# Designing a nanobody against a phage tail tape measure protein

The target is a phage tail tape measure protein from Clostridioides difficile, possibly a single domain of it.

Target sequence: MIVSGGTFKTLNVPLSEANALLGILANRGLKGSEAGNSLNSIMINLTSGAGQAGVAMKELGLSAFDSNGKFKGMANVLMELKEKTKDMTEEQRTMYLSMIGGKTQISTLQALLSGVGEEIGRAS

Starting nanobody (both chains are numbered sequentially): QVQLQESGGGLVQAGGSLRLSCATSTHLSSIRRVAWFRQAPGKEREFVAVLYAVVGRTDYANSVKNRFTISRDNAKNTVYLQMNSLKPEDTAVYYCAALLLSEMLGPGEPYDNWGQGTQVTVSS

In silico complex, binder last:
């Protein structure tokens, strides 16, 4: 599970969850340090409250943190994002996902969203 | 670009109700946000309410929460602001503003599309 340790450790992401998310990416051909860096970048975007990602999360009514300020967990945030975007048109979904993932991480974000719920639940 | 036209303003006694309309020249499916602002004489324009049109979320300024309700009619390409329990402090010119799906927020999150405004006067 060699993901950049800063954001994951600070937010207490369980090793099993990090490995499950990396597994989703591996199943779609994204492995190694590239997968770890991409996952870390998406987590920062989902949790920072800043930039285009922060605007997108606000518009969607999503937060990475619960009412007590505690991190909901990466898989839970991704599942909420999946649910909020499931009925959008392709144009609408692409706009929000590009705001969250940026130009460099939109494919990684889409891969994570396609796998959460199914692959995460099976790994637990 | 979208054209916006407000209507429904007028004179009303305190405690009364008005419904403002913001007719858009395009389908609401092409709109990311519709917001209402107001400006009293000698004061800066202030936020009143927003409809995040893609997901259907709404948000309100604290001063109008629980008294104003934003809604829409997709068939008429129109967004409404229902204003109940009106107070003299609600007296202002009310403007609707819109952000299209294709438009990104600039510095300070300005809206590029504005209506002409409609006067609301609440007598004591």
């Amino acid at each position: 599970m060699i993901v950049s340790g800063g954001t994951f450790k600070t937010l207490n992401v369980p090793l099993s969850e990090a490995n499950a998310l990396l597994g989703i990416l591996a199943n779609r051909g994204l492995k190694g340090s590239e997968a770890g860096n991409s996952l870390n970048s998406i987590m920062i975007n989902l949790t920072s409250g800043a930039g285009q990602a922060g605007v997108a999360m606000k518009e969607l009514g999503l937060s990475a943190f619960d009412s007590n300020g505690k991190f909901k967990g990466m898989a839970n945030v991704l599942m909420e994002l999946k649910e909020k975007t499931k009925d959008m048109t392709e144009e609408q979904r692409t706009m929000y996902l590009s705001m969250i993932g940026g130009k460099t991480q939109i494919s990684t974000l889409q891969a994570l969203l396609s796998g959460v719920g199914e692959e995460i639940g099976r790994a637990s | 670009q979208v054209q916006l036209q407000e209507s429904g303003g007028g004179l009303v006694q305190a405690g009364g109700s008005l419904r403002l309309s913001c007719a858009t020249s395009t389908h609401l499916s092409s709109i990311r946000r519709v917001a209402w602002f107001r400006q009293a004489p000698g004061k800066e324009r202030e936020f009143v309410a927003v409809l995040y049109a893609v997901v259907g979320r709404t948000d309100y300024a604290n001063s109008v929460k629980n008294r104003f309700t934003i809604s829409r009619d997709n068939a008429k390409n129109t967004v409404y602001l229902q204003m109940n329990s009106l107070k003299p402090e609600d007296t202002a010119v009310y403007y609707c503003a819109a952000l299209l799906l294709s438009e990104m927020l600039g510095p300070g999150e300005p809206y590029d599309n504005w209506g002409q405004g409609t006067q609301v006067t609440v007598s004591s």

All structures and binding changes described here are computed predictions rather than experimental observations.

## Round 1

What happens when the binder's Ala53 goes to Leu and Tyr111 to Phe? In the starting design, our first template, neither residue (in CDR2 and CDR3, respectively) touches the target consistently.

Result: The variant is inferior by the score, so the template stays. Neither new side chain finds a partner, while binder Arg32 and Arg33 stop packing against target Glu59. Any effect is probably indirect.

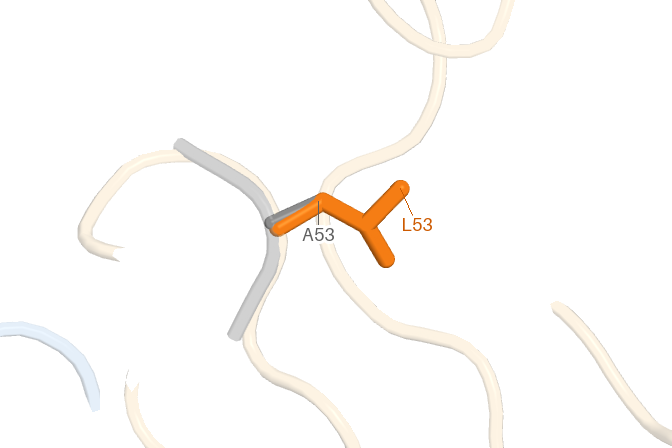
Ala53 to Leu, with no target residue near enough to draw; close-ups show old side chains in gray, new ones in orange and target residues in blue. These views use one predicted model apiece and draw its polar contacts as dashes; the description keeps to bonds found in a majority of the models.

## Round 2

How does the binder respond to Arg57 to Gln, Leu101 to Lys and Met104 to Asn? Arg57, in CDR2, hydrogen-bonds to the backbone of target Lys58 and Glu59 and rests against Gly61. In CDR3, Leu101 lies against target Glu91 and Gln92, while Met104 grazes Gln52 and Met99.

Result: The swaps are predicted to be very harmful, and no reliable binding position emerges. Shortening Arg57 and making Leu101 charged are both plausible causes.

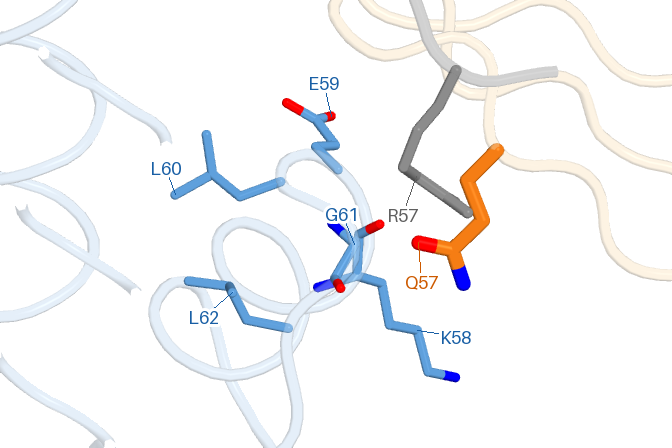
Arg57 to Gln, beside target Lys58, Glu59, Leu60, Gly61 and Leu62.

## Round 3

What comes of Val54 to Pro, Ser102 to Trp and Gly106 to Leu? Val54, in CDR2, nestles against target Met88, Gln92 and Tyr96. The other two, in CDR3, have no lasting contacts.

Result: Superior by the score, this variant becomes the template. Pro54 keeps valine's partners, binder Val55 gains target Met88, and Leu106 stays unengaged. Trp102 hydrogen-bonds to target Glu91 and lies against Glu91, Thr94 and Met95. Its broad ring probably covers helix surface that serine could not, though the credit may be shared.

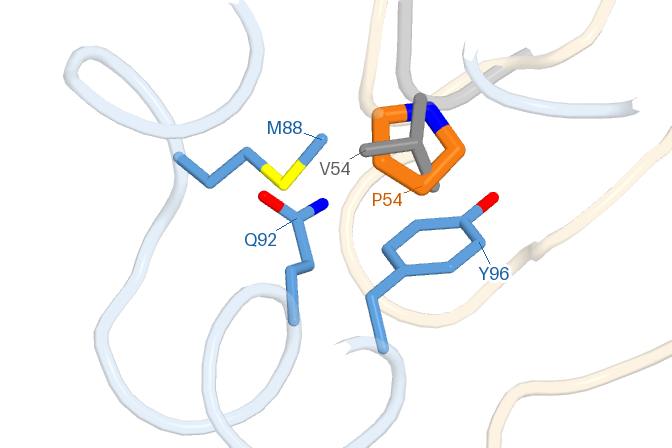
Val54 to Pro, beside target Met88, Gln92 and Tyr96.

## Round 4

Where do Arg32 to Glu, Pro54 to Leu and Arg57 to His lead? Arg32, in CDR1, forms a salt bridge with target Glu59 and also touches Met95 and Met99. Pro54 meets the target's Met88 patch, and Arg57 bonds to its backbone.

Result: The variant is far inferior by the score, with no dependable placement on the target. Glu32 would likely repel target Glu59, although the other swaps may contribute.

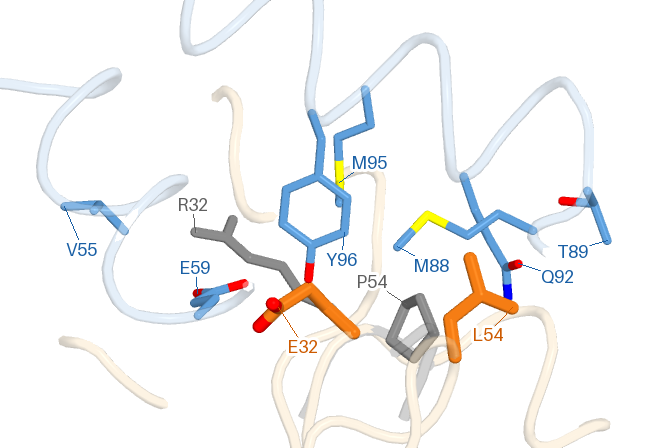
Arg32 to Glu and Pro54 to Leu, overlaid on the template's pose near target Glu59, Met88, Gln92, Met95 and Tyr96.

## Round 5

What do Arg57 to Ile, Met104 to Phe and Leu105 to Met do together? Arg57 bonds to the backbone of target Lys58 and Glu59, Met104 now rests on target Gln52, and Leu105 has no regular partner.

Result: The combination is predicted to be harmful. Phe104 reaches target Gln52 and Met99, but Ile57 only brushes Glu59, Leu60 and Gly61. Met105 finds nothing, and binder Val55 loses target Met88. Isoleucine's side chain cannot donate hydrogen bonds, which may outweigh any gain at 104.

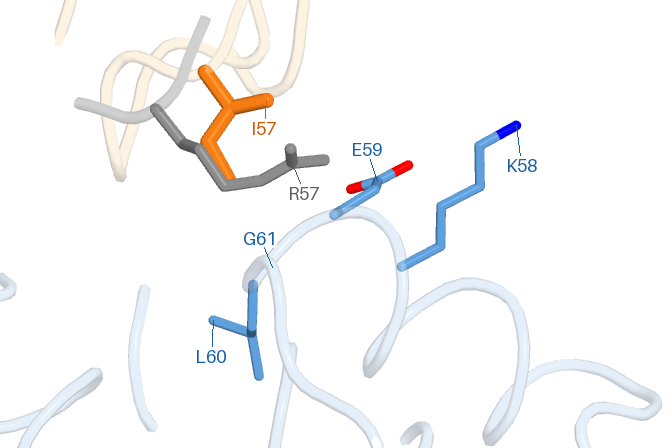
Arg57 to Ile, beside target Lys58, Glu59, Leu60 and Gly61.

## Round 6

How do Arg33 to Lys, Met104 to Tyr and Tyr111 to Phe fare? Arg33, in CDR1, lies against target Glu59 and forms a salt bridge with it. Met104 touches target Gln52, and Tyr111 has no steady contact.

Result: The set is predicted to be helpful and gives the new template. Lys33 preserves the salt bridge, Tyr104 spans target Gln52 and Met99, and Phe111 remains uninvolved. Wider coverage by the ring at 104 may explain the gain, but no swap is tested alone.

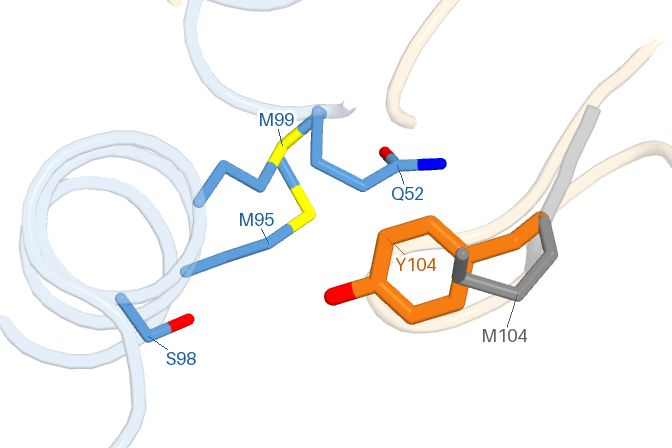
Met104 to Tyr, beside target Gln52, Met95, Ser98 and Met99.

## Round 7

What follows from Ser29 to Ile, Arg57 to Thr and Tyr104 to Ile? Ser29, in CDR1, uses its backbone to hydrogen-bond to target Gln92. Arg57 holds the target backbone at Lys58 and Glu59, and Tyr104 covers target Gln52 and Met99.

Result: By the score, the variant is far inferior. Ile29 retains its bond, but Thr57 bonds only to the backbone of target Glu59, Ile104 disengages, and Lys33 loses its salt bridge. The shorter side chains at 57 and 104 probably lack the reach.

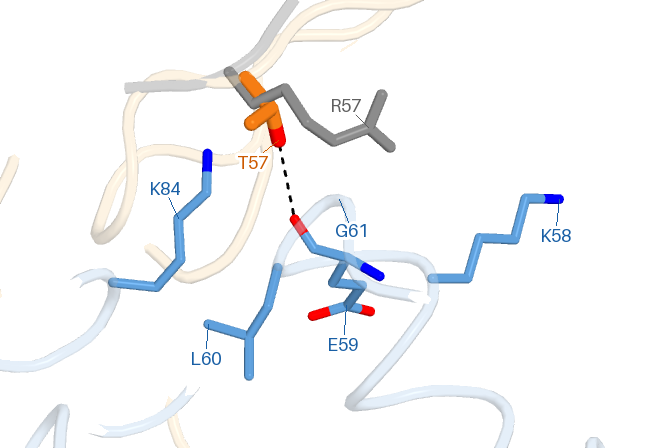
Arg57 to Thr, beside target Lys58, Glu59, Leu60, Gly61 and Lys84.

## Round 8

What if Lys33 goes to Arg and Tyr52 to Lys? Both binder residues meet target Glu59, Lys33 through a salt bridge and Tyr52, in CDR2, through packing.

Result: This pair is predicted to be strongly harmful. Arg33 keeps the bridge, but Lys52 hardly meets Glu59 despite its opposite charge. Arg57 loses target Lys58 and Gly61, although Trp102 gains target Ser98. Since earlier templates carried Arg33, the missing ring at 52 is the likelier cause.

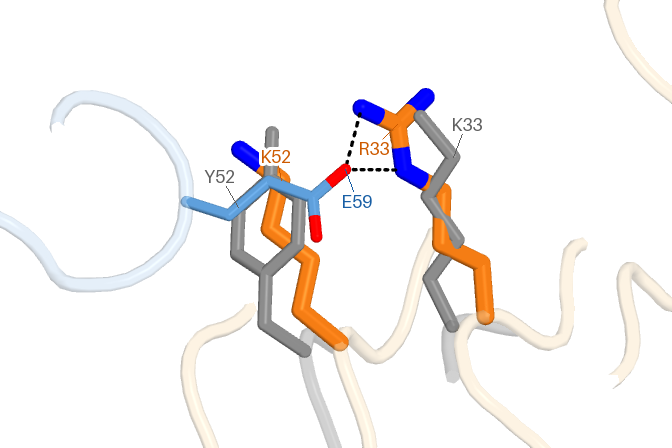
Lys33 to Arg and Tyr52 to Lys, beside target Glu59.

## Round 9

What is the effect of Pro54 to Met, Trp102 to Arg and Tyr104 to Arg? Pro54 touches target Met88, Gln92 and Tyr96. Trp102 covers target Glu91, Thr94 and Met95, and Tyr104 covers Gln52 and Met99.

Result: The variant comes out far inferior by the score. Met54 trades target Met88 for Met95, Arg102 merely skims Met95, and Arg104 hydrogen-bonds to target Ser98. Flexible, charged side chains seem poor substitutes for rings on this methionine-rich face.

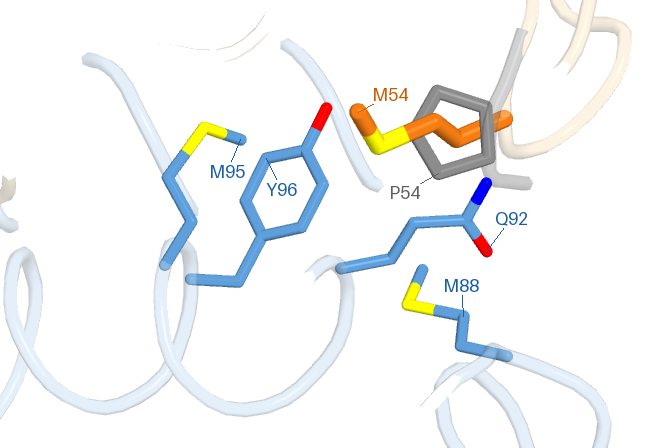
Pro54 to Met, beside target Met88, Gln92, Met95 and Tyr96.

## Round 10

How does the binder take Trp102 to Ser and Tyr104 to Met? Both are returns to starting residues, replacing rings that lie on target Glu91, Thr94 and Met95, and on Gln52 and Met99, respectively.

Result: The reversal is predicted to be very harmful. Neither replacement holds a contact, and the salt bridge from Lys33 to target Glu59 disappears. CDR3 packing may therefore help seat the whole binder.

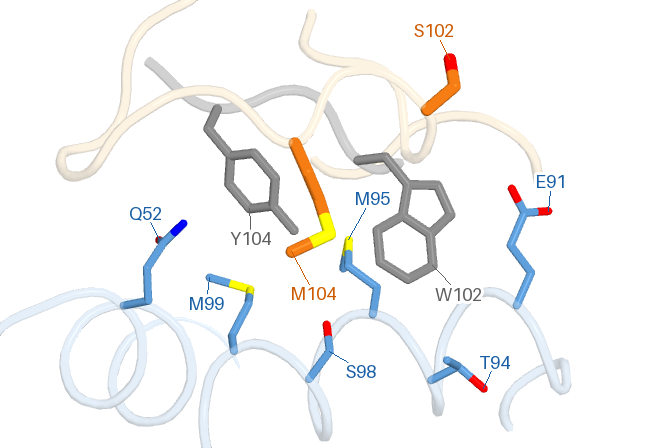
Trp102 to Ser and Tyr104 to Met, beside target Gln52, Glu91, Thr94, Met95, Ser98 and Met99.

## Round 11

What do Arg32 to Glu and Tyr104 to Lys bring? Arg32 pairs with target Glu59 and touches Met95 and Met99, while Tyr104 rests on target Gln52 and Met99.

Result: Far inferior by the score, the variant has no trustworthy docked position. As in round 4, an acid at 32 would face the acidic target Glu59, though charge at 104 may add to the cost.

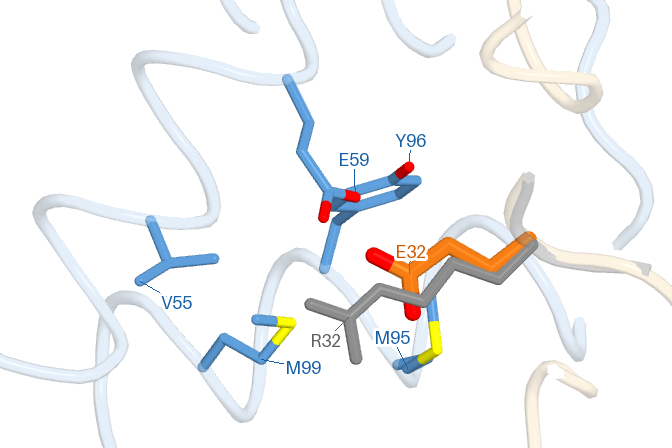
Arg32 to Glu, overlaid on the template's pose near target Val55, Glu59, Met95, Tyr96 and Met99.

## Round 12

What happens with Pro54 to Val, Trp102 to Ser and Tyr104 to Met? This repeats round 10's swaps and also restores the starting residue opposite target Met88, Gln92 and Tyr96, which Pro54 now touches.

Result: These swaps are predicted to be highly harmful. Val54 keeps proline's partners, while Ser102 and Met104 again sit idle. The loss probably lies in CDR3, since round 10 fares badly without the valine.

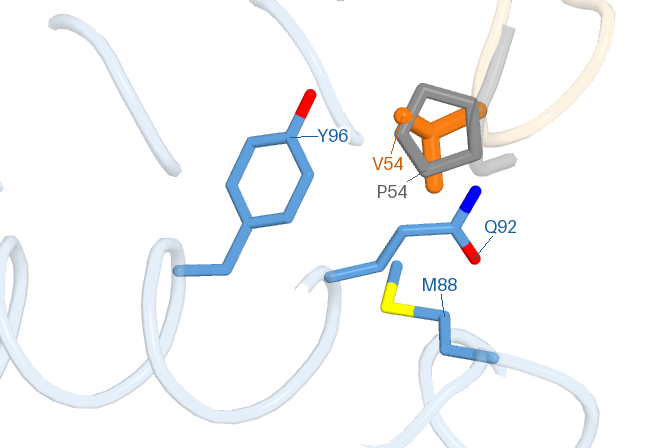
Pro54 to Val, beside target Met88, Gln92 and Tyr96.

## Round 13

How do Tyr52 to Asp, Leu101 to Asn and Tyr104 to His play out? Tyr52 leans on target Glu59. Leu101 now touches target Glu91, Gln92 and Met95, and Tyr104 touches Gln52 and Met99.

Result: The score marks the variant as far inferior, and its placement is uncertain. Asp52 could repel target Glu59, and Asn101 gives up a hydrophobic surface next to target Met95. Their separate effects are unknown.

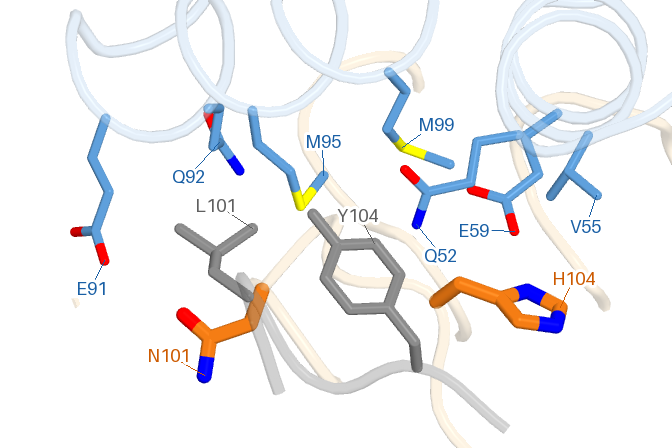
Tyr104 to His and Leu101 to Asn, near target Gln52, Glu91, Gln92, Met95 and Met99.

## Round 14

What comes of Lys33 to Arg, Arg57 to Ser and Trp102 to Ser? Lys33 pairs with target Glu59, Arg57 bonds to the nearby target backbone, and Trp102 bonds to target Glu91 while covering Thr94 and Met95.

Result: The trio is predicted to be severely harmful, leaving no credible binding arrangement. The small serines probably remove anchors on opposite sides of the interface at once.

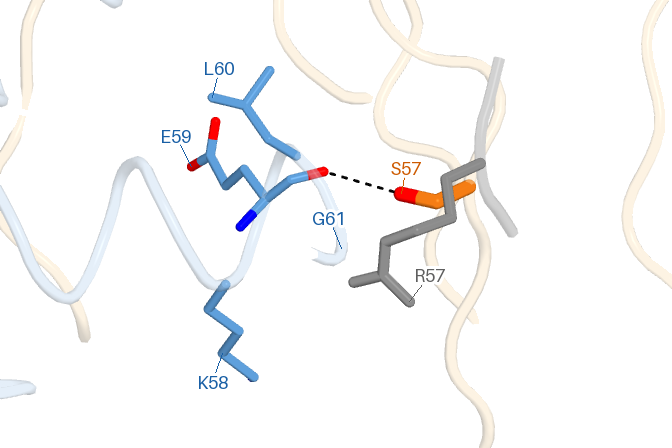
Arg57 to Ser, beside target Lys58, Glu59, Leu60 and Gly61.

## Round 15

What if Ser29 goes to Leu and Trp102 to Ser? The backbone of Ser29 bonds to target Gln92, and Trp102 lies over target Glu91, Thr94 and Met95.

Result: The variant is far inferior by the score. Leu29 keeps the bond and adds target Thr89, but Ser102 makes no lasting contact, and the unchanged Tyr104 leaves target Gln52 and Met99. This suggests that the tryptophan also supports its neighbors in CDR3.

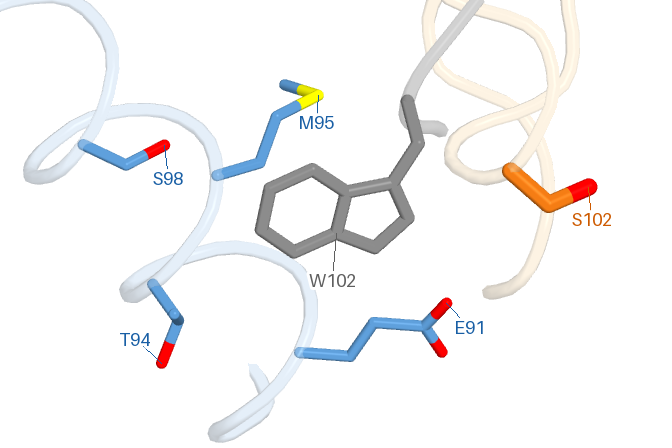
Trp102 to Ser, beside target Glu91, Thr94, Met95 and Ser98.

## Round 16

Where do Tyr104 to Gly and Leu106 to Asp take the design? Tyr104 covers target Gln52 and Met99, while Leu106 has no consistent partner.

Result: The pair is predicted to be helpful and is carried into the template. Gly104 has no steady contact, but Asp106 hydrogen-bonds to target Gln52. Binder Leu105 gains target Gln52 and Met95, and Trp102 gains Ser98, although Arg32 loses Met99. Glycine may let the loop rearrange so that Leu105 takes over the ring's role, with aspartate holding it in place. The two swaps cannot be credited separately.

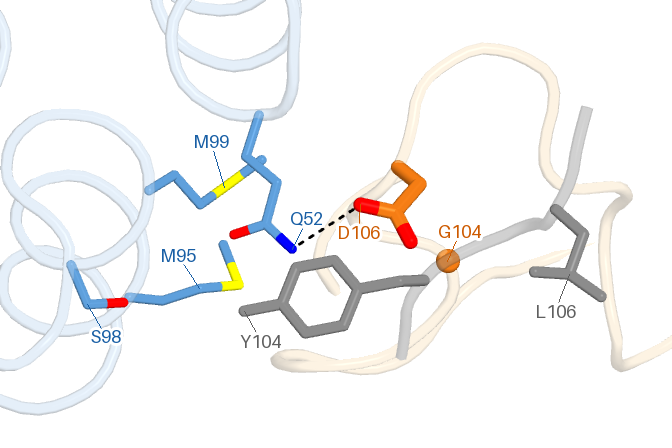
Tyr104 to Gly and Leu106 to Asp, beside target Gln52, Met95, Ser98 and Met99.

## Round 17

How do Tyr52 to Trp, Arg57 to Lys and Leu105 to Met fare? Tyr52 rests on target Glu59, and Arg57 bonds to the backbone of target Lys58 and Glu59 while touching Gly61. Leu105 contacts target Gln52, Met95 and Met99.

Result: Against the template, the variant is inferior by the score. Trp52 still meets Glu59, and Lys57 keeps the backbone bonds but leans on Glu59 instead of Gly61. Met105 loses target Met95, and Lys33 loses its salt bridge. Similar chemistry apparently does not ensure the same fit.

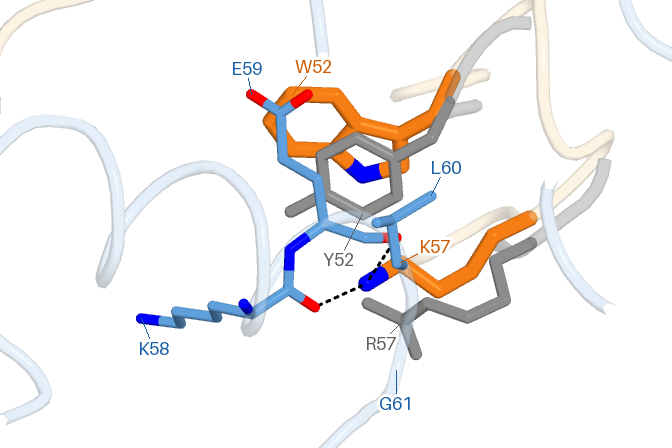
Arg57 to Lys and Tyr52 to Trp, beside target Lys58, Glu59, Leu60 and Gly61.

## Round 18

What results from Arg32 to Lys, Tyr52 to Phe and Leu101 to Tyr? Arg32 pairs with target Glu59 and touches Met95, Tyr52 lies against Glu59, and Leu101 sits against target Glu91, Gln92 and Met95.

Result: The changes are predicted to be very harmful, and no convincing complex forms. Tyrosine may be too bulky at 101, but there are no reliable contacts to confirm this.

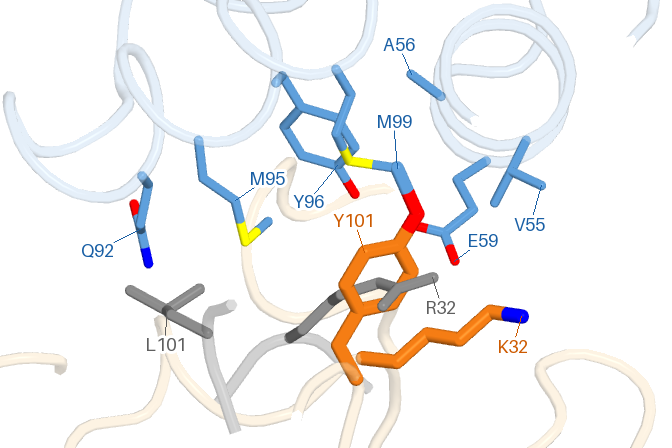
Arg32 to Lys and Leu101 to Tyr, near target Glu59, Gln92, Met95, Tyr96 and Met99.

## What does this target want from a binder?

The best design comes from round 16. It is far superior to the start by the score, and its interface is predicted with confidence. It carries Arg33 to Lys, Val54 to Pro, Ser102 to Trp, Met104 to Gly, Gly106 to Asp and Tyr111 to Phe.

Final sequence: QVQLQESGGGLVQAGGSLRLSCATSTHLSSIRKVAWFRQAPGKEREFVAVLYAPVGRTDYANSVKNRFTISRDNAKNTVYLQMNSLKPEDTAVYYCAALLLWEGLDPGEPFDNWGQGTQVTVSS

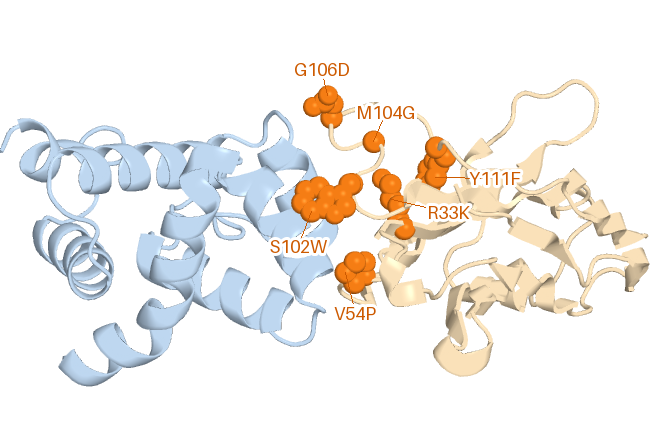
The final complex, with the target in pale blue, the binder in pale orange and side chains that differ from the start as orange spheres.

Around target Glu59, the predictions favor positive charges from binder Arg32 and Lys33, the ring of Tyr52, and a long hydrogen-bond donor, Arg57, reaching the target backbone. Compact Pro54 suits the target's Met88, Gln92 and Tyr96 patch, with binder Val55 against target Leu60. Position 29 bonds to target Gln92 through its backbone, whichever tested side chain it carries.

On the target helix bearing Met95, they favor hydrophobic cover from binder Leu101, Trp102 and Leu105, with tryptophan also bonding to target Glu91. Binder Gly104 works in combination with Asp106, which bonds to target Gln52, while binder Pro107 rests on target Gly51 and Val55.

The predictions disfavor acids at binder positions 32 and 52, shorter side chains at 57, polar or bulky replacements for Leu101, and loss of Trp102. Because every round combines swaps, these preferences are inferences about individual positions.